# An antibody Fv against a bacterial DUF4258 protein

The binder covers a surface of a bacterial DUF4258 domain-containing protein that spans a helix, neighbouring strands and loops, mixing greasy side chains with acidic ones. The structures here are computed, and every effect on binding is a judgement drawn from how a model rated the interface, not a measurement.

Target: MRWILGWKWTDHVISQMKERNIQENLIELTLDNPDEIAVGNRERKIYQKKFEDKLLRVIVDGDKIITAYFTKKISKYLSKGESK

Starting Fv: VH: QVQLQQSDAELVKPGASVKISCKASGYDITDTIMHWAKQKPEQGLEWIGYIFQEYGITKYNEKFKGKATLTADKSSSTAYMQLNSLTSEDSAVYFCKRNSPDHWGQGTTLTVSS VL: DIQMTQSPASLSVSVGETVTITCRASENIGKRLAWYQQKQGKSPQLLVYAADNLADGVPSRFSGSGSGTQYSLKINSLQSEDFGSYYCQHYRKSPHTFGGGTRLEIK

Structure prediction before any mutation:
């Protein structure tokens, strides 16, 4: 497990982000200035930020990044799916 | 290999605007986050904001909203910071900085003199 | 905004001594803290990121530590090239504020 950007990253998560073509910079922007923060399973925080027509969701537990992924289902996850 | 070359020192009058440039070589400046900072003698460093041009994202320190405007041009690989309505309080050295890996421009001295 | 309180503001020390510089954040920043060295007339250079990770090429006499709201930069066996100014900066959330700086002078 490594500390990158002040977050704990496992080798598994690092490999997932490369496979999904998710840049470190996008995760940093999402954690720094999210459009919305939701609470998910096990009270994990989900930092969410819109990039063009997709929403990046970064799931964290404390200081640990659990996973991140893009979705086009913006209205499903943002409280006002049509708002900015 | 990576270099951030900033524009030359400026001497300007109050009320004017100035545009400071930061030219990247060795990588594409619009594909990364670029930060800007202000340093006055004896007052240390202040974070101004950042730009990620690829996604049209800017973020400003509230103190600099309306004062600073961050842009970037892919074709010239150059980031810009425009400062408006200059006063003597804007006299400082201004730096551009790549987010990661860390790399700073050499600084641009701005003197606003009546 | 998160305030960074850096101390001391200045130090005069001799070569070979050990120096500790501290930063206190006004709220938990979760190790999202960097230390910079700035020699007179030069741009800042990164020493430490994520509170305790040395940047590439930084001598091992530098070390960072801390968590929560309390952070430190330690310089063991100070060398003449270590004089200058030191700044902490958090990047927990915008704005990414700097500490007030520490001027390190060689006695």
């Amino acid at each position: 497990m490594r500390w990158i950007l002040g977050w704990k990253w496992t080798d598994h998560v690092i490999s997932q982000m490369k496979e999904r073509n998710i840049q470190e910079n996008l995760i940093e922007l999402t954690l720094d200035n999210p459009d919305e923060i939701a609470v998910g399973n096990r009270e994990r925080k989900i930092y969410q930020k819109k990039f063009e027509d997709k929403l990046l969701r970064v799931i964290v537990d404390g200081d640990k990044i659990i996973t991140a992924y893009f979705t086009k289902k913006i209205s499903k996850y943002l409280s006002k799916g049509e708002s900015k | 290999q990576v270099q951030l070359q900033q524009s030359d020192a400026e001497l300007v009058k109050p009320g004017a605007s100035v545009k400071i440039s930061c030219k990247a070589s060795g990588y594409d400046i619009t594909d990364t986050i670029m930060h800007w900072a202000k340093q006055k003698p004896e007052q240390g460093l202040e974070w101004i904001g950042y730009i990620f041009q690829e996604y049209g994202i800017t973020k400003y320190n509230e103190k600099f909203k309306g004062k600073a405007t961050l842009t970037a041009d892919k074709s010239s690989s150059t980031a810009y910071m425009q400062l408006n309505s200059l006063t003597s309080e804007d006299s400082a050295v201004y730096f551009c900085k790549r987010n990661s890996p860390d790399h700073w421009g050499q600084g641009t001295t701005l003197t606003v003199s009546s | 905004d998160i305030q960074m309180t850096q101390s001391p503001a200045s130090l005069s020390v001799s070569v070979g001594e050990t120096v500790t510089i501290t930063c206190r954040a006004s709220e938990n920043i979760g190790k999202r803290l960097a230390w910079y060295q700035q020699k007179q007339g030069k741009s800042p250079q990164l020493l430490v990121y994520a509170a305790d990770n040395l940047a590439d090429g930084v001598p091992s006499r530098f070390s960072g530590s801390g968590s929560g709201t309390q952070y430190s930069l330690k310089i063991n066996s100070l060398q003449s090239e270590d004089f200058g100014s030191y700044y902490c900066q958090h990047y927990r959330k915008s704005p990414h504020t700097f500490g007030g700086g520490t001027r390190l002078e060689i006695k």

Binder residues are marked VH or VL and numbered sequentially along each chain, not by an antibody scheme. Unmarked residues belong to the target. Each mutant is built on and compared with the incumbent, the best design so far.

## Mutant 1

Does the binder grip the target more tightly with VH Phe52Leu and VL Gly30Asp?

Prediction: No, binding is far weaker. In the incumbent, VH Phe52 of CDR-H2 rests on helix residues Asn25, Leu26 and Leu29, while VL Gly30 of CDR-L1 grazes Trp3, Gly6 and Asp63. The mutant cannot be placed reliably. A smaller hydrophobe or a new acid near Asp63 could be responsible.

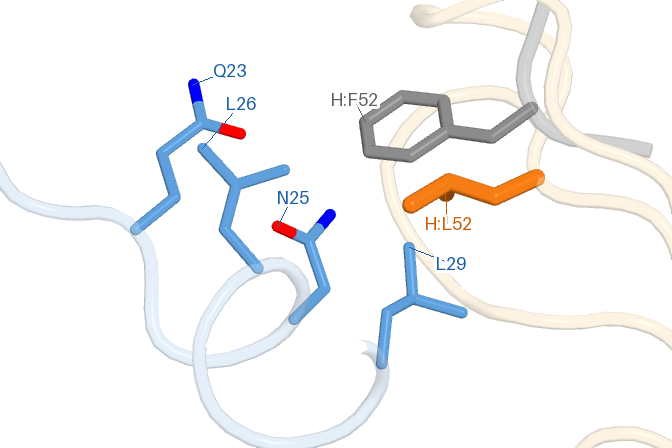
VH Phe52Leu beside Asn25, Leu26 and Leu29, with the old side chain gray, the new one orange and target residues blue. Here and below, any dashes link polar atoms that lie close in one sampled model; the text follows the consensus of the predictions, so the two can differ.

## Mutant 2

Should I expect VL Arg92Ile to boost binding?

Prediction: No, expect a decline. VL Arg92, in CDR-L3, only brushes Tyr47, yet isoleucine leaves the pose uncertain. So faint a contact does not explain the loss.

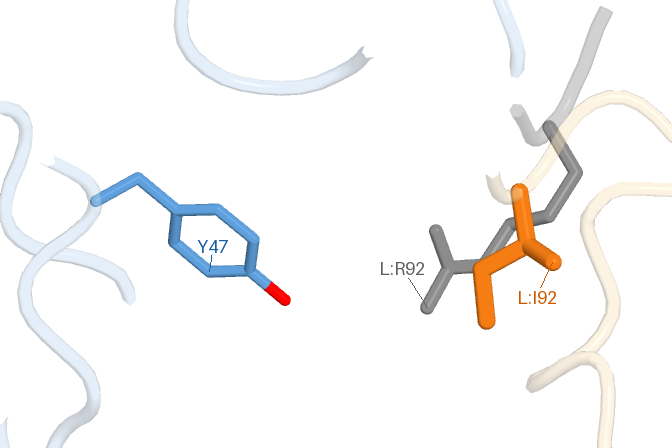
VL Arg92Ile near Tyr47.

## Mutant 3

In which direction does VH Phe52Asn push binding?

Prediction: Sharply downward. The ring that covers Asn25, Leu26 and Leu29 is gone, and no dependable pose emerges. A small polar amide is probably a poor cover for two leucines.

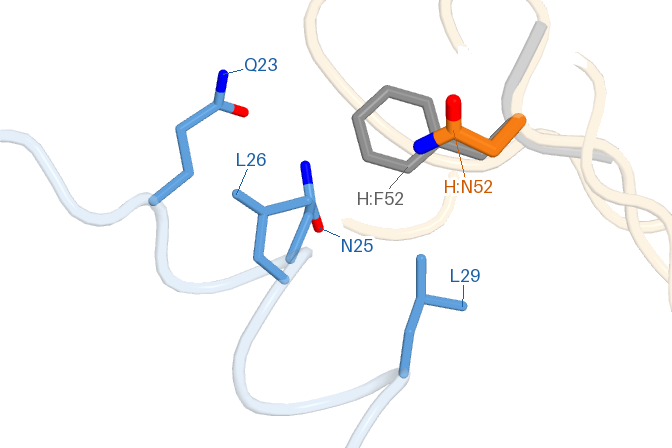
VH Phe52Asn laid onto the incumbent's pose, beside Asn25, Leu26 and Leu29.

## Mutant 4

Would the binder bind better or worse after VH Asp31His and VL Arg32His?

Prediction: Better. In CDR-H1, VH Asp31 hardly reaches Gln23 and Asn25, whereas VH His31 hydrogen-bonds to Asn25 through its backbone. In CDR-L1, VL His32 gives up arginine's salt bridge with Asp63 and bond to the Gly6 backbone, but still lies against Gly6 and Trp7 and gains a hydrogen bond to Trp7. VH Glu54 also picks up a bond to Gln23. The swaps share the credit, and both carry forward.

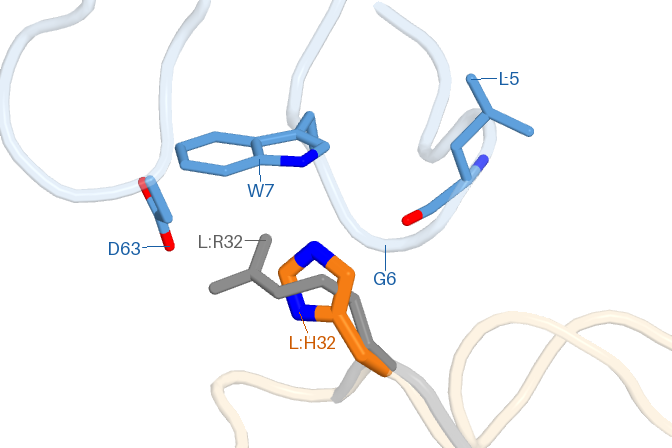
VL Arg32His among Leu5, Gly6, Trp7 and Asp63.

## Mutant 5

Do VH Glu54Arg and VL Lys93Asn make binding tighter than the incumbent's?

Prediction: No, binding is weaker. VH Glu54 of CDR-H2 hydrogen-bonds to Gln23, while arginine finds no lasting partner. VL position 93, in CDR-L3, skims Asp32 with either residue. VH Ile57 gains contact with Lys49, but the bonds from VH Lys59 to Asn33 and from the VL Ser94 backbone to Asp32 disappear. Thinner hydrogen bonding may explain the drop.

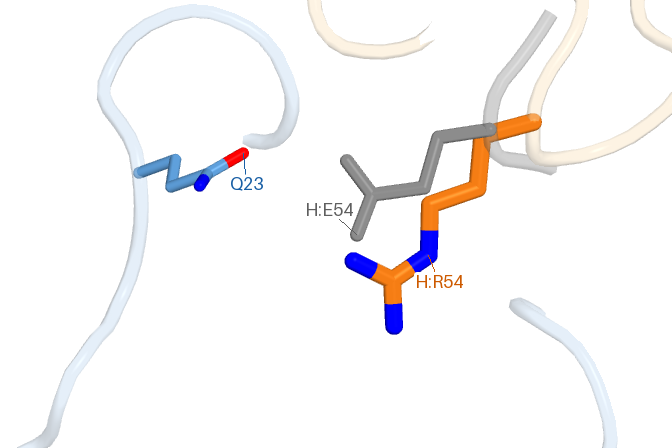
VH Glu54Arg near Gln23.

## Mutant 6

Is VH Ile33Trp likely to boost binding?

Prediction: No, a decline is likely. VH Ile33 of CDR-H1 sits on Asn25 and Leu29; tryptophan spreads over Glu28, Leu29 and Asp32. Its bulk seems to crowd its neighbours: VH Asn99 loses its bond to Glu28, VH Tyr50 its packing on Asp32, and VL Ser94 its backbone bond to Asp32.

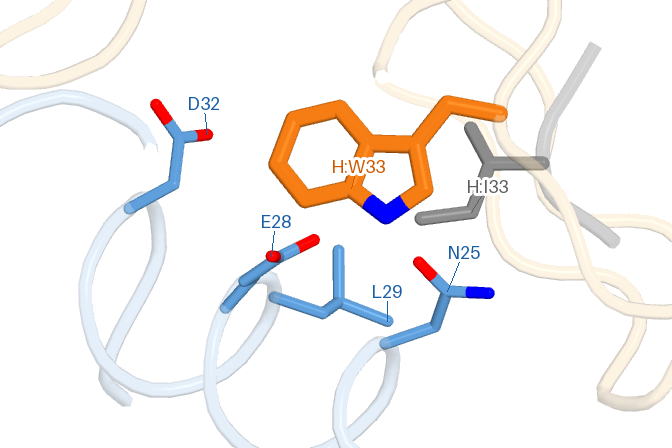
VH Ile33Trp against Asn25, Glu28, Leu29 and Asp32.

## Mutant 7

Which way do VH Phe52Leu and VL Lys93Arg move binding?

Prediction: Nowhere; it stays about level, and the incumbent stands. Of phenylalanine's three helix partners, VH Leu52 keeps only Leu29, and the bond from VH Glu54 to Gln23 lapses. VL Arg93, like lysine, just grazes Asp32. Leucine seems tolerable here, which casts suspicion on VL Gly30Asp in mutant 1, although the backgrounds differ.

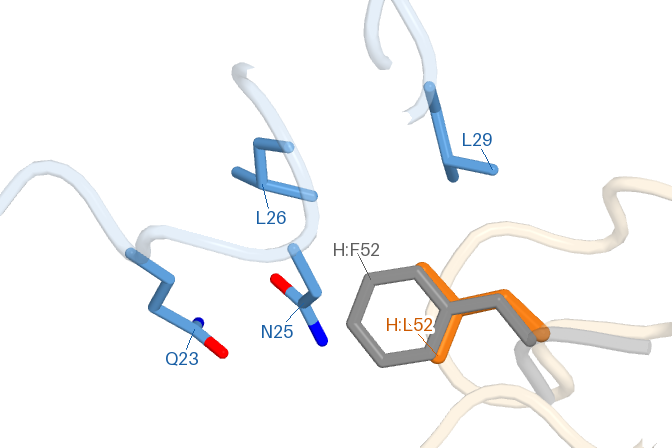
VH Phe52Leu beside Gln23, Asn25, Leu26 and Leu29.

## Mutant 8

Would binding be better or worse after VL His32Arg and VL Ser94Ala?

Prediction: Worse, apparently. VL Arg32 stays on Gly6 and Trp7 but exchanges histidine's bond to Trp7 for one to the Gly6 backbone. In CDR-L3, VL Ser94 bonds to Asp32 through both backbone and hydroxyl, whereas alanine scarcely meets it. VH Tyr50 no longer presses on Asp32, and VH Glu54 releases Gln23. Either swap could contribute.

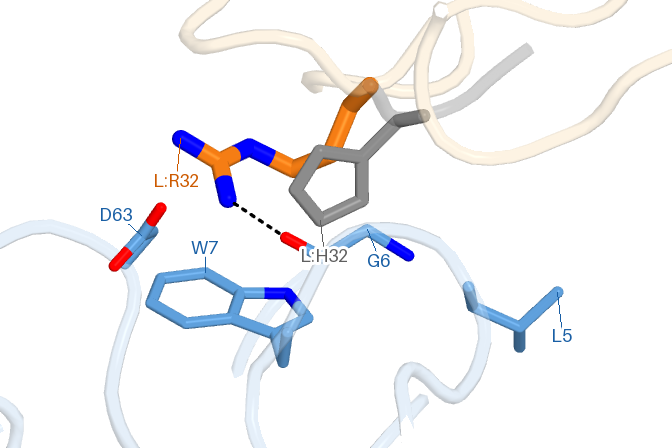
VL His32Arg among Leu5, Gly6, Trp7 and Asp63.

## Mutant 9

Does the mutant with VH Tyr50Arg and VL His96Asn bind more tightly than the incumbent?

Prediction: No, it binds far more weakly. VH Tyr50 of CDR-H2 lies on Leu29 and Asp32, and both it and VL His96 of CDR-L3 hydrogen-bond to Asp32. With these two partners of the acid replaced together, the model settles on no clear pose, and blame cannot be divided.

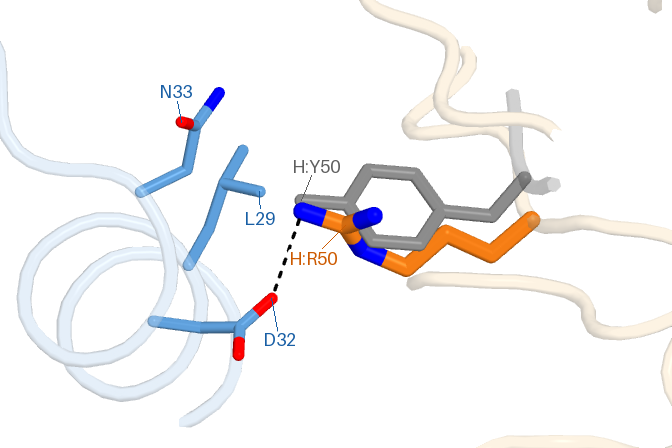
VH Tyr50Arg near Leu29, Asp32 and Asn33.

## Mutant 10

Should I expect a boost from VH Phe52Tyr and VL Ser94Ile?

Prediction: No, expect a steep decline. One swap adds a hydroxyl to the ring covering the helix leucines; the other replaces a hydroxyl bonded to Asp32 with a branched hydrocarbon. Either might be a chemical mismatch, but the pose is too doubtful to tell.

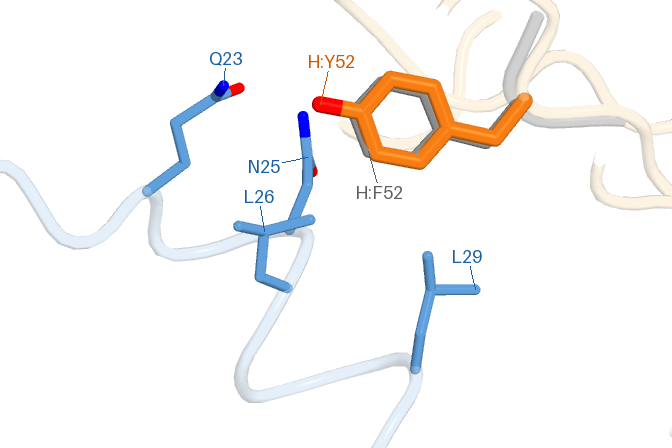
VH Phe52Tyr laid onto the incumbent's pose, beside Asn25, Leu26 and Leu29.

## Mutant 11

In which direction do VL Tyr91Leu and VL Arg92Ile push binding?

Prediction: Downward. In the incumbent's CDR-L3, VL Tyr91 leans on Leu5 and VL Arg92 on Trp7. Neither replacement holds a steady contact, and VL His32 loses its bond to Trp7. Greasy side chains alone appear insufficient, even beside greasy target residues.

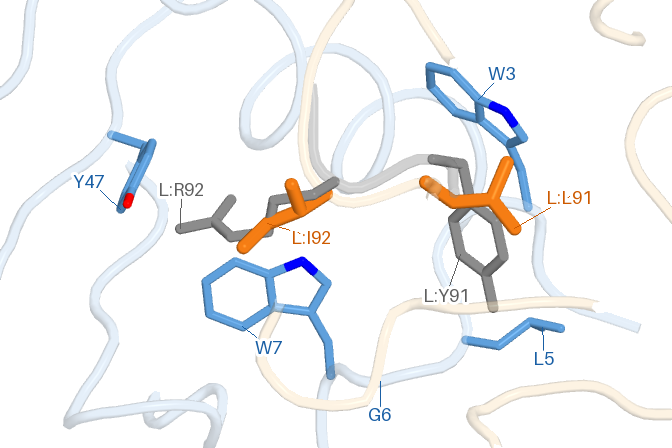
VL Tyr91Leu and VL Arg92Ile near Leu5, Trp7 and Tyr47.

## Mutant 12

Would the binder do better or worse with VL Ala50Val and VL Lys93Glu?

Prediction: Much worse. VL Ala50 of CDR-L2 lightly touches Trp3 and Gly6, VL Lys93 lightly touches Asp32, and the mutant has no trustworthy placement. Valine may crowd the site, or glutamate may repel Asp32.

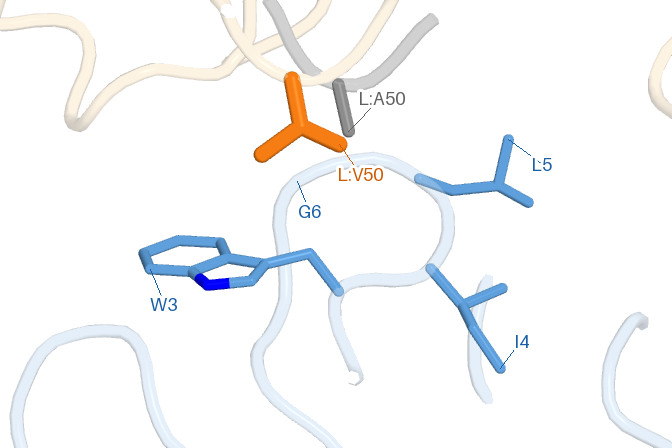
VL Ala50Val near Trp3, Ile4, Leu5 and Gly6.

## Mutant 13

Is binding tighter with VH Tyr50Arg and VL Tyr91Asn?

Prediction: Yes, it is tighter. VH Arg50 keeps tyrosine's contact with Leu29 and turns the hydrogen bond to Asp32 into a salt bridge. VL Asn91 remains on Leu5. VL Ala50 now packs against Trp3, and VL Ser94 pairs backbone to backbone with Asp32, though the bonds from VH Lys59 to Asn33 and VL His32 to Trp7 go.

Charge pairing is a plausible, unproven cause, and arginine's success here makes VL His96Asn the likelier culprit in mutant 9. Both swaps join the incumbent.

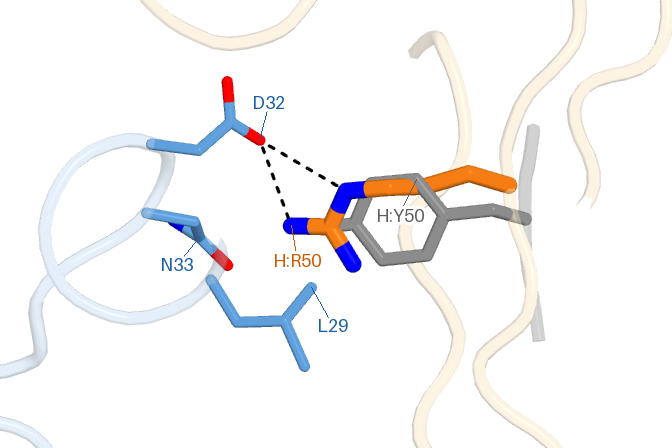
VH Tyr50Arg beside Leu29, Asp32 and Asn33.

## Mutant 14

Should I expect VL Tyr49Thr and VL Asn91Pro to boost binding?

Prediction: No, expect a large decline. Framework residue VL Tyr49 brushes Trp3 and VL Asn91 rests on Leu5, but the mutant's position is unresolved. Proline may distort CDR-L3, or the lost ring may matter more than its light contact suggests.

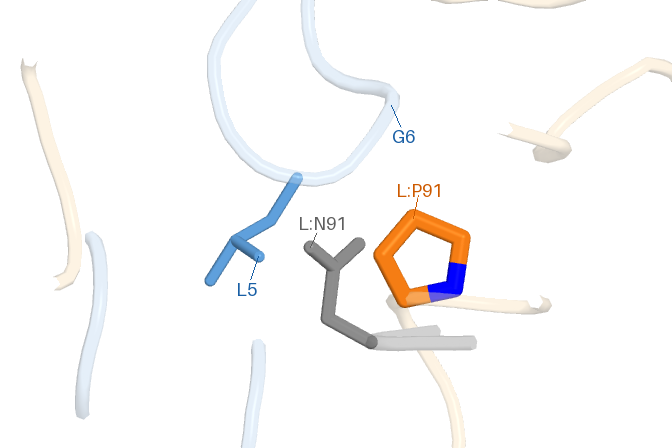
VL Asn91Pro near Leu5 and Gly6.

## Mutant 15

Which way does VL His32Arg alone push binding?

Prediction: Downward. In this incumbent, VL His32 bonds to the backbones of Leu5 and Gly6; arginine keeps only the Gly6 bond, while still lying against Gly6 and Trp7. VL Asn91 leaves Leu5, VL Arg92 loses a bond to Tyr47, and VL Ser94 loses its backbone pairing with Asp32. The compact ring probably fits this loop better than a long, flexible chain.

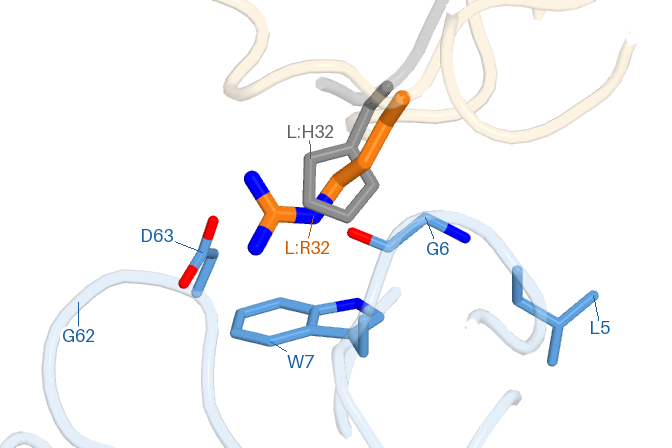
VL His32Arg among Leu5, Gly6, Trp7 and Asp63.

## Mutant 16

Would the binder bind better or worse after VL Asn91Thr?

Prediction: Far better. Asparagine only packs against Leu5, whereas threonine also hydrogen-bonds to its backbone. With a methyl and a hydroxyl on one short branch, threonine seems well shaped for both jobs. VH Ile57 gains contact with Leu29, and VL Lys31 with Asp63. This mutant becomes the incumbent.

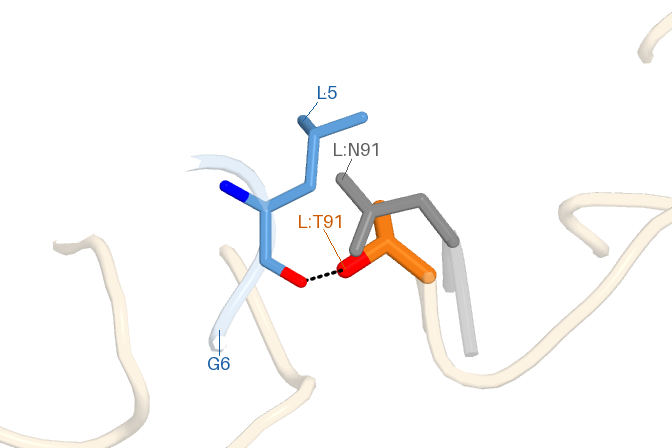
VL Asn91Thr beside Leu5 and Gly6.

## Mutant 17

Does the VL His32Leu mutant bind more tightly than the incumbent?

Prediction: No, binding is far weaker. VL His32 here bonds to Asp63 and the Leu5 backbone while covering Gly6 and Trp7. Leucine, with no polar side-chain atoms, retains only the Gly6 contact. VH Glu54 parts from Gln23, VH Ile57 from Leu29, and the VL Lys31 backbone from Asp63. New CDR-H2 contacts with Lys49, Phe51 and Glu52 apparently cannot compensate.

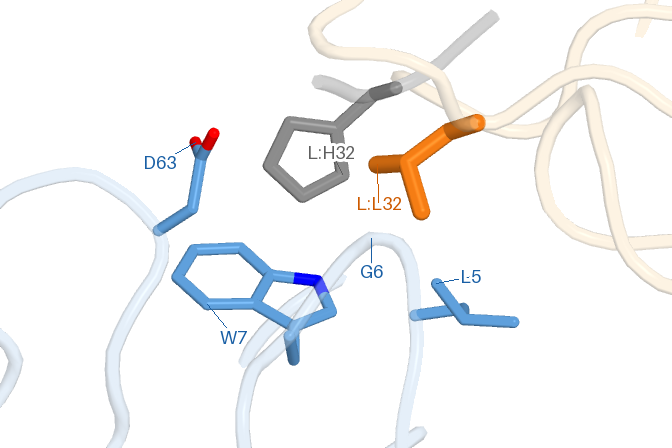
VL His32Leu among Leu5, Gly6, Trp7 and Asp63.

## Mutant 18

Are VH Asn99Leu and VL Ser94Ala likely to boost binding?

Prediction: No, a steep decline is likely. VH Asn99 of CDR-H3 hydrogen-bonds to Glu28, while leucine packs against Leu5 instead. VL Ala94 bonds to Asp32 through its backbone but lacks serine's hydroxyl. VH Tyr55 gains contact with Phe51, yet two target acids each lose a side-chain partner, which probably costs more.

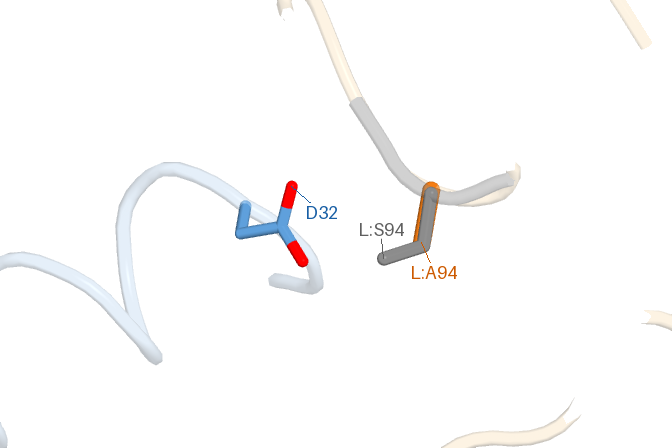
VL Ser94Ala beside Asp32.

## What this target wants

The best design overall is mutant 16, which carries VH Asp31His, VH Tyr50Arg, VL Arg32His and VL Tyr91Thr. It is predicted to bind far better than the starting Fv, with a confidently modelled interface.

Final Fv: VH: QVQLQQSDAELVKPGASVKISCKASGYDITHTIMHWAKQKPEQGLEWIGRIFQEYGITKYNEKFKGKATLTADKSSSTAYMQLNSLTSEDSAVYFCKRNSPDHWGQGTTLTVSS VL: DIQMTQSPASLSVSVGETVTITCRASENIGKHLAWYQQKQGKSPQLLVYAADNLADGVPSRFSGSGSGTQYSLKINSLQSEDFGSYYCQHTRKSPHTFGGGTRLEIK

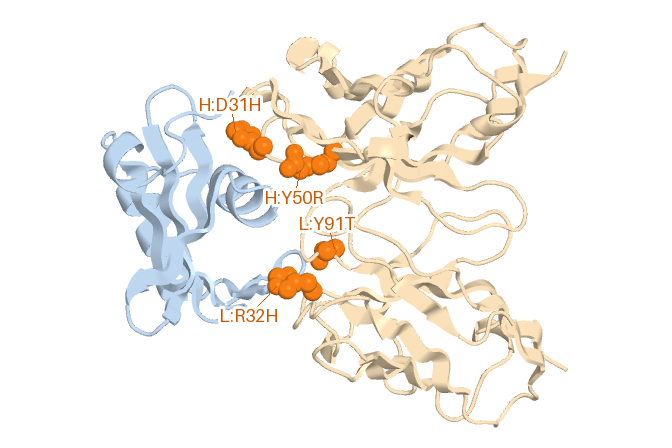
The final complex, with the target pale blue, the binder pale orange and side chains that differ from the start as orange spheres.

On the helix, the predictions favor moderately sized hydrophobes over Leu26 and Leu29, supplied by VH Ile33, Phe52 and Ile57. The helix acids want polar partners: VH Arg50, VL Ser94 and VL His96 for Asp32, and VH Asn99 for Glu28.

Along the stretch from Trp3 to Trp7, the predictions favor compact side chains that both pack and hydrogen-bond. VL His32 and VL Thr91 each reach the Leu5 backbone, and single swaps support both choices. VL Arg92, bonded to Tyr47, is also worth keeping.

The predictions argue against tryptophan at VH 33, asparagine at VH 52, arginine or leucine at VL 32, and isoleucine at VL 92. On the weaker evidence of paired swaps, they also discourage new acids near Asp32 or Asp63 and replacing the polar partners of Glu28 and Asp32 with hydrocarbons.